# A minibinder for a bacterial DUF3990 domain-containing protein

The target is a bacterial DUF3990 domain-containing protein: MQAAQSSLHPSPGGMMIVFHASTLVVNKPIIMNRFKTLDFGTGFYTTTNEEQAQDFARKTYLRRGRAGIPTVNVYEFDVKEARQHLEFLEFDSPDEAWLNFVVGNRRQGRSETCAANVIIGPVANDDVFETIALYEAGQIDEAAAIKKFKVKSLFNQILFCDDKALGHVHFVNSYTLEVSQ

The starting design is a 72-residue minibinder: MKTREELLEEQMAQVERRFADPGASDLSLMYVVRDSFSEGYVYAKENGFSEEDIAEFFKEFERRVEELFRRR

Every structure and binding outcome here is a computed prediction, not a laboratory measurement.

## The face toward target residues 30 to 35

The first variant carries E62→K, reversing the charge of a glutamate in binder helix 3 that has no consistent partner on the target. With this swap, predicted binding appears diminished, and the starting design remains the incumbent, the best design so far. The variant cannot be placed reliably on the target, so there are no contacts to explain the loss.

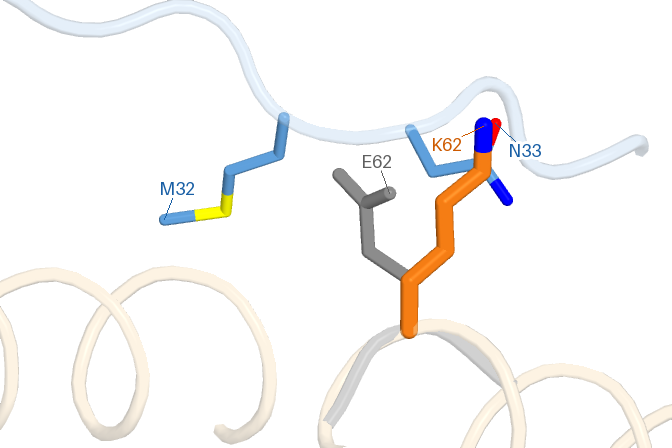
E62→K laid onto the starting pose near target M32 and N33, with the old side chain gray, the new one orange and target residues blue. Only one of the repeated predictions is pictured each time, with dashes for its possible hydrogen bonds; the text goes by what most predictions agree on, which may be fewer bonds.

R34→Y changes an arginine in binder helix 2 that rests against target H20 and M32 and hydrogen-bonds to the backbone of target A21. Predicted binding comes out far stronger, and this variant becomes the incumbent. The tyrosine keeps target H20 and M32 as neighbors, adds I30 and F44, and hydrogen-bonds to the I30 backbone. An aromatic ring with a polar tip probably suits this largely nonpolar patch better than a charge does. The whole pose also shifts, bringing binder L27 onto target F56 and binder M30 onto target Y45, so the benefit may not all be local.

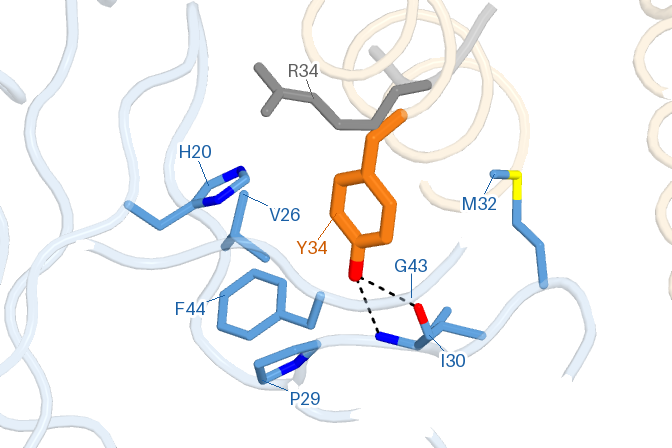
R34→Y among target H20, I30, M32 and F44.

F69→W enlarges a ring in binder helix 3 that makes no lasting contact with the target. Honestly, the mutant looks like a step backward in the prediction, and it is dropped. The tryptophan reaches target F35, and binder D35 gains a hydrogen bond to target S22. Neither explains the decline, but they show that extra contacts need not make a better design.

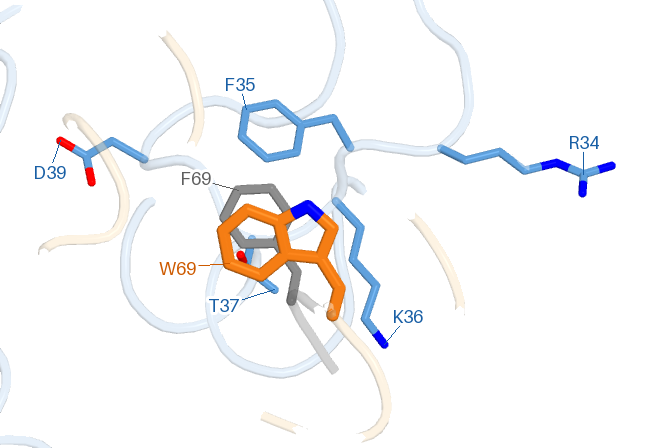
F69→W beside target R34, F35 and T37.

## Helix 2 and the loop leading into it

S36→W replaces a small binder serine that hydrogen-bonds to target R64. The binder bearing it is predicted to underperform the incumbent. The tryptophan lies against target R64 and A67, and nearby contacts rearrange: binder R18 and D21 find new polar partners, while binder Q14 loses its hydrogen bond to target R64 and binder D35 eases off target T23. The bulky ring may disturb a polar network that serine fits neatly.

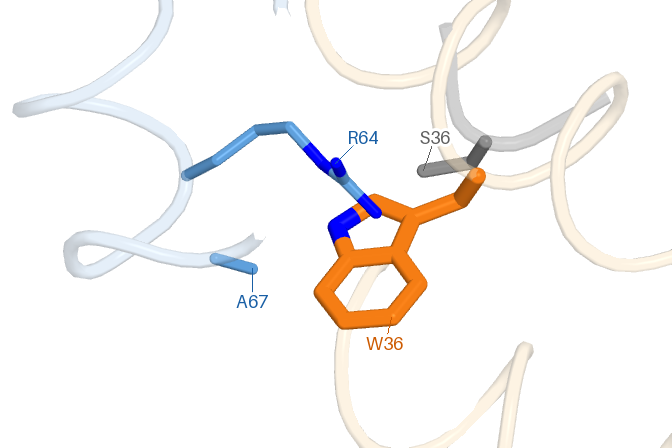
S36→W next to target R64 and A67.

M30→R puts a charge where the binder's methionine leans on target Y45. The computed verdict is sharply reduced binding, so methionine stays. No trustworthy pose emerges. A plausible reading is that this spot needs nonpolar packing, and that arginine is costly to strip of its surrounding water.

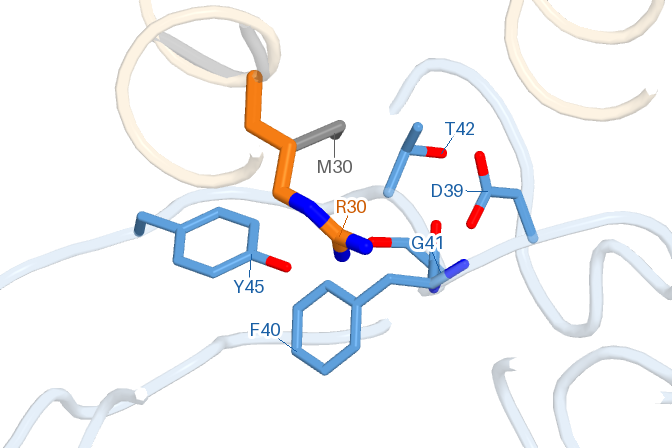
M30→R laid onto the incumbent's pose, near target D39, T42 and Y45.

D35→L goes from charged to nonpolar. The binder's aspartate touches target S22 and T60, hydrogen-bonds to both the backbone and side chain of T23, and forms a salt bridge with R64. With leucine present, modelled binding appears greatly diminished, and the swap is discarded. The complex has no dependable pose. Leucine branches much as aspartate does but can make none of those polar bonds, which likely accounts for the loss.

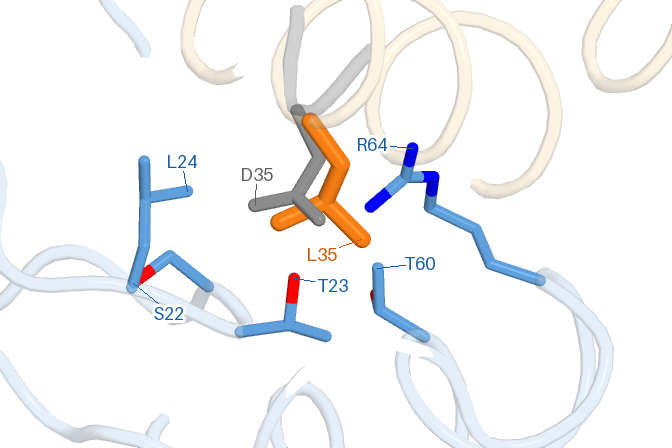
D35→L laid onto the incumbent's pose, among target S22, T23, T60 and R64.

L27→Q places a polar amide where the binder's leucine nestles among target Y45, F56 and V123. Predicted binding comes out far weaker than for the incumbent. The glutamine touches target F129 instead of those three residues. It seems a poor match for the hydrophobic pocket, and new contacts from binder D35 and E62 do not make up the difference.

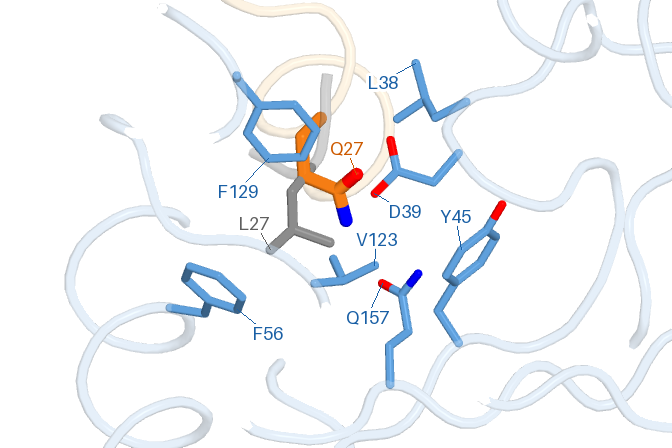
L27→Q with target Y45, F56, V123 and F129.

S25→E sits in the binder loop just before helix 2, where serine only grazes target D126. This mutant looks like a big step backward in the prediction, and serine stays. The glutamate reaches target F129 but also brings its negative charge close to that of target D126. Repulsion between the two is the likely cost.

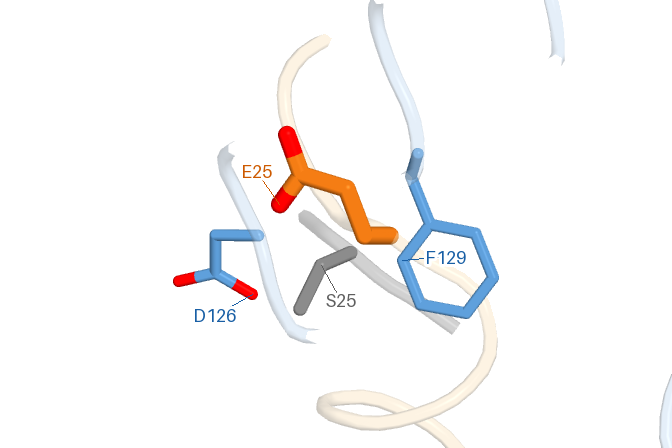
S25→E beside target D126 and F129.

M30→S shortens the binder side chain that rests on target Y45. The variant is predicted to underperform the incumbent by a wide margin, and its placement on the target is uncertain. Since a long charged residue and a small polar one both fare badly here, the position probably needs methionine's combination of reach and nonpolar surface.

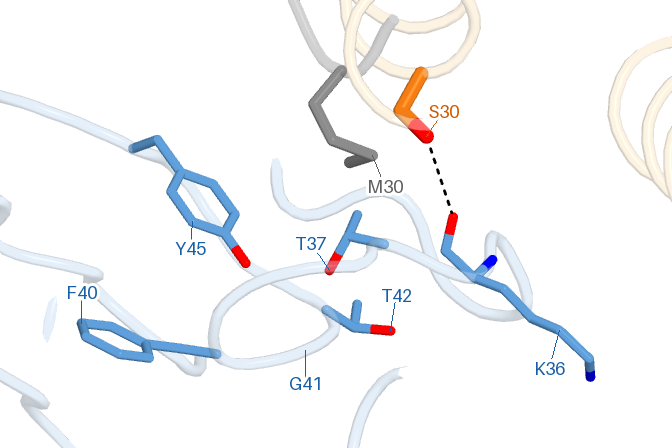
M30→S near target F40, T42 and Y45.

E39→L removes a binder glutamate that forms a salt bridge with target R64. The verdict is essentially unchanged predicted binding, so the incumbent stands. Leucine settles against target L24, while binder Q14 loses its hydrogen bond to target R64 and helix 3 gives up some packing on target I30 and M32. The gains and losses may simply cancel.

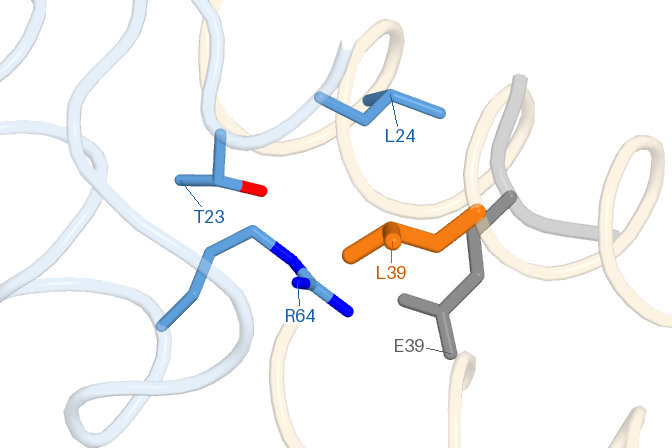
E39→L with target T23, L24 and R64.

L27→Y offers a larger, aromatic side chain to the pocket of target Y45, F56 and V123 that the binder's leucine occupies. In its presence, computed binding appears much diminished, and leucine is retained. Tyrosine still touches target F56 and V123, but loses Y45 and extends to A124 and N125. Taken with the glutamine result, this suggests that the pocket prefers a compact, wholly nonpolar occupant.

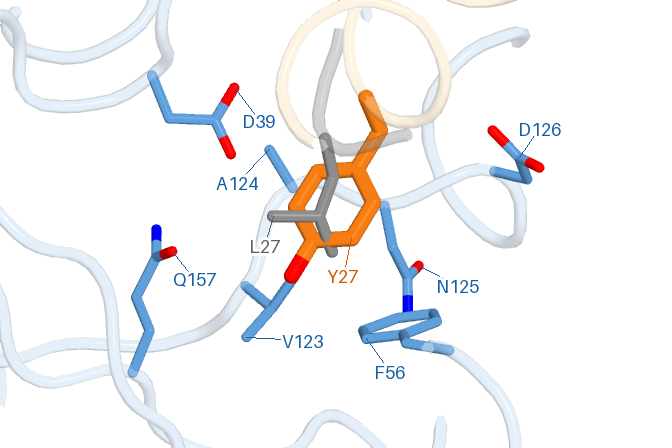
L27→Y among target F56, V123, A124 and N125.

S38→M lengthens a side chain on binder helix 2 whose only partner is target L24. Predicted binding comes out stronger, making R34→Y + S38→M the new incumbent. Methionine spans target L24, V26 and I30, and its flexible, nonpolar chain probably covers a hydrophobic surface that serine is too short to reach. Elsewhere, binder D26 meets target D39 and binder E62 meets target F35.

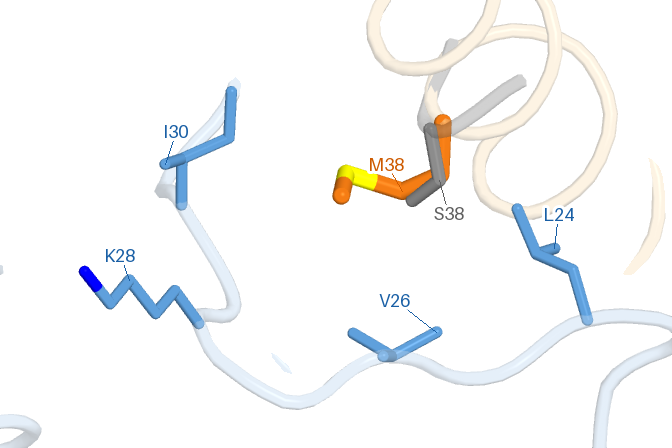
S38→M alongside target L24, V26 and I30.

Y31→F removes just a hydroxyl group. The binder's tyrosine sets its ring against target H20, A21, Y45 and F56, and hydrogen-bonds to target Q157 and the Y45 backbone. In the prediction, this mutant looks like a major step backward, and it is not kept. Phenylalanine preserves the ring contacts but makes neither hydrogen bond. That points to the hydroxyl as the critical part, perhaps because the target's polar groups are left covered and unpaired without it.

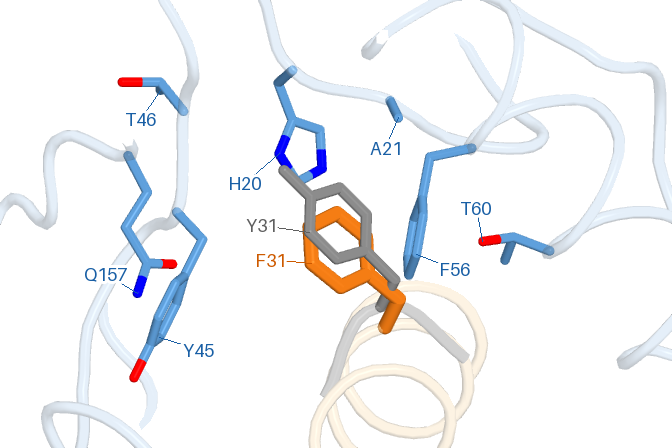
Y31→F surrounded by target H20, A21, Y45, F56 and Q157.

## Helix 3 beside target N33 and F35

E66→K reverses the charge of a binder residue lying against target F35. The variant is predicted to perform like the incumbent, which stays. Lysine touches the same ring, suggesting that this contact depends on the side chain's carbon stem more than its charged tip. Binder D26 parts from target D39, and binder Y31 from target H20, with no clear net effect.

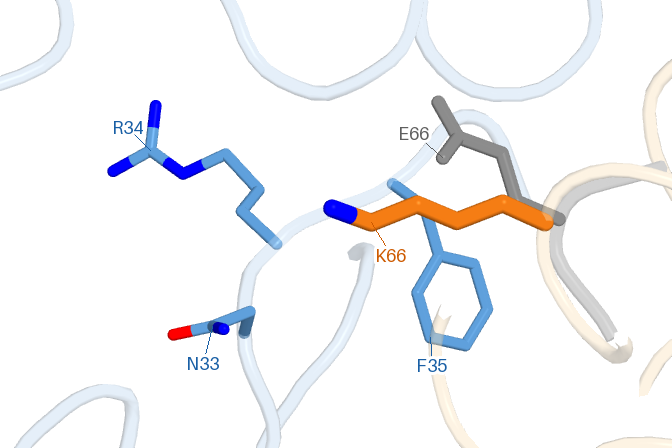
E66→K near target N33, R34 and F35.

E62→S trims a binder glutamate that, in the current pose, touches target N33 and F35 and hydrogen-bonds to the N33 backbone. The modelled verdict is about the same binding, and the swap is not carried forward. Serine keeps both neighbors and makes its own hydrogen bond to target N33. A negative charge therefore seems optional here, although lysine fares worse than glutamate in the starting design.

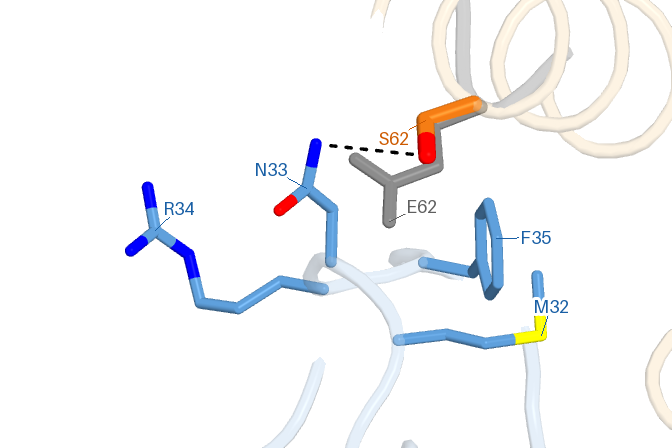
E62→S beside target M32, N33, R34 and F35.

## The edge along target L24 and I30

E39→A cuts the binder glutamate that pairs with target R64 down to a methyl group. With alanine present, predicted binding appears enhanced, and the swap joins the incumbent. Alanine touches target L24, and binder Y34 picks up packing against target I30. Leucine at this position also reaches target L24 without any benefit, so that contact alone is not the explanation. Alanine may fit with less disturbance to its neighbors.

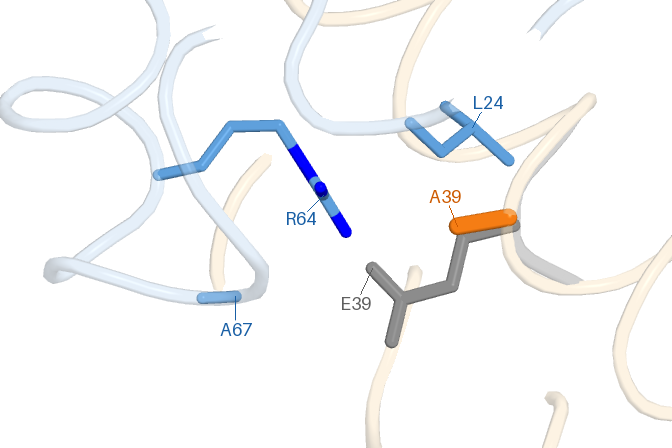
E39→A with target L24, R64 and A67.

F58→I exchanges a ring in binder helix 3, which just brushes target I30, for a branched aliphatic chain. Honestly, the prediction looks like a wash, and phenylalanine stays. Isoleucine's contact with target I30 is equally marginal, and binder Y34 loses its packing there at no evident cost.

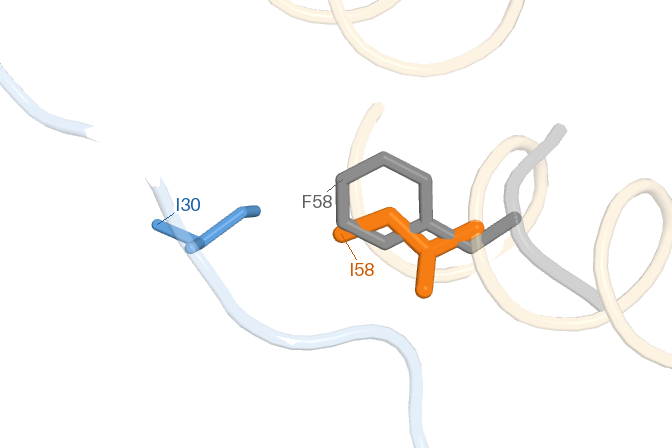
F58→I next to target I30.

F58→L tries a differently branched chain in place of the same binder ring at the fringe of target I30. Computed binding comes out about equal to the incumbent's, so nothing changes hands. Leucine does rest against target I30, and a few contacts appear elsewhere, but binder Y34 again loses its packing on that residue. The position seems peripheral enough to accept several nonpolar shapes.

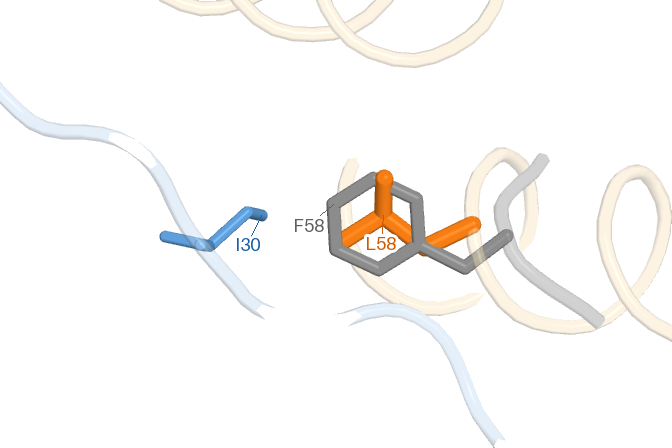
F58→L next to target I30.

## What this target wants from a binder

The best design overall carries R34→Y + S38→M + E39→A and is predicted to bind far better than the start, with a confidently modelled interface.

Its sequence is: MKTREELLEEQMAQVERRFADPGASDLSLMYVVYDSFMAGYVYAKENGFSEEDIAEFFKEFERRVEELFRRR

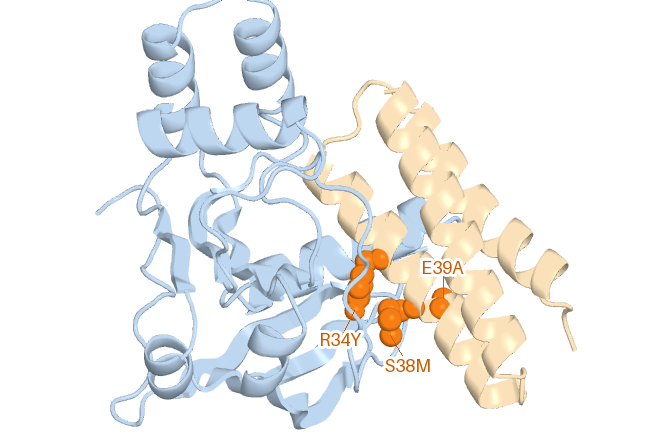
The whole final complex, with the target pale blue, the binder pale orange and the side chains that differ from the start as orange spheres.

The predictions favor an interface carried by binder helix 2, with nonpolar packing and precisely placed polar groups side by side. Binder position 27 wants a compact hydrophobic residue, leucine, for the pocket of target Y45, F56 and V123. Position 30 wants a long nonpolar one, methionine, against target L38 and Y45.

Binder positions 31 and 34 both favor tyrosine, which can pack with its ring while hydrogen-bonding to the target's backbone. At 31, the ring alone is not enough. Position 35 favors aspartate, which bonds to target T23 and R64.

Near target L24, the predictions prefer methionine at binder position 38 and a small alanine at 39. In the final model both touch only L24, so methionine's wider reach is not a constant feature. Helix 3 is more forgiving, tolerating isoleucine or leucine at 58, serine at 62 and lysine at 66.

The swaps to avoid, by these predictions, are polar or oversized residues at binder position 27, charged or short polar ones at 30, and any that remove the hydrogen-bonding groups at 31 or 35. A negative charge at binder position 25, next to target D126, is strongly disfavored as well. Tryptophan at 36 or 69 and lysine at 62 carry smaller but clear predicted costs.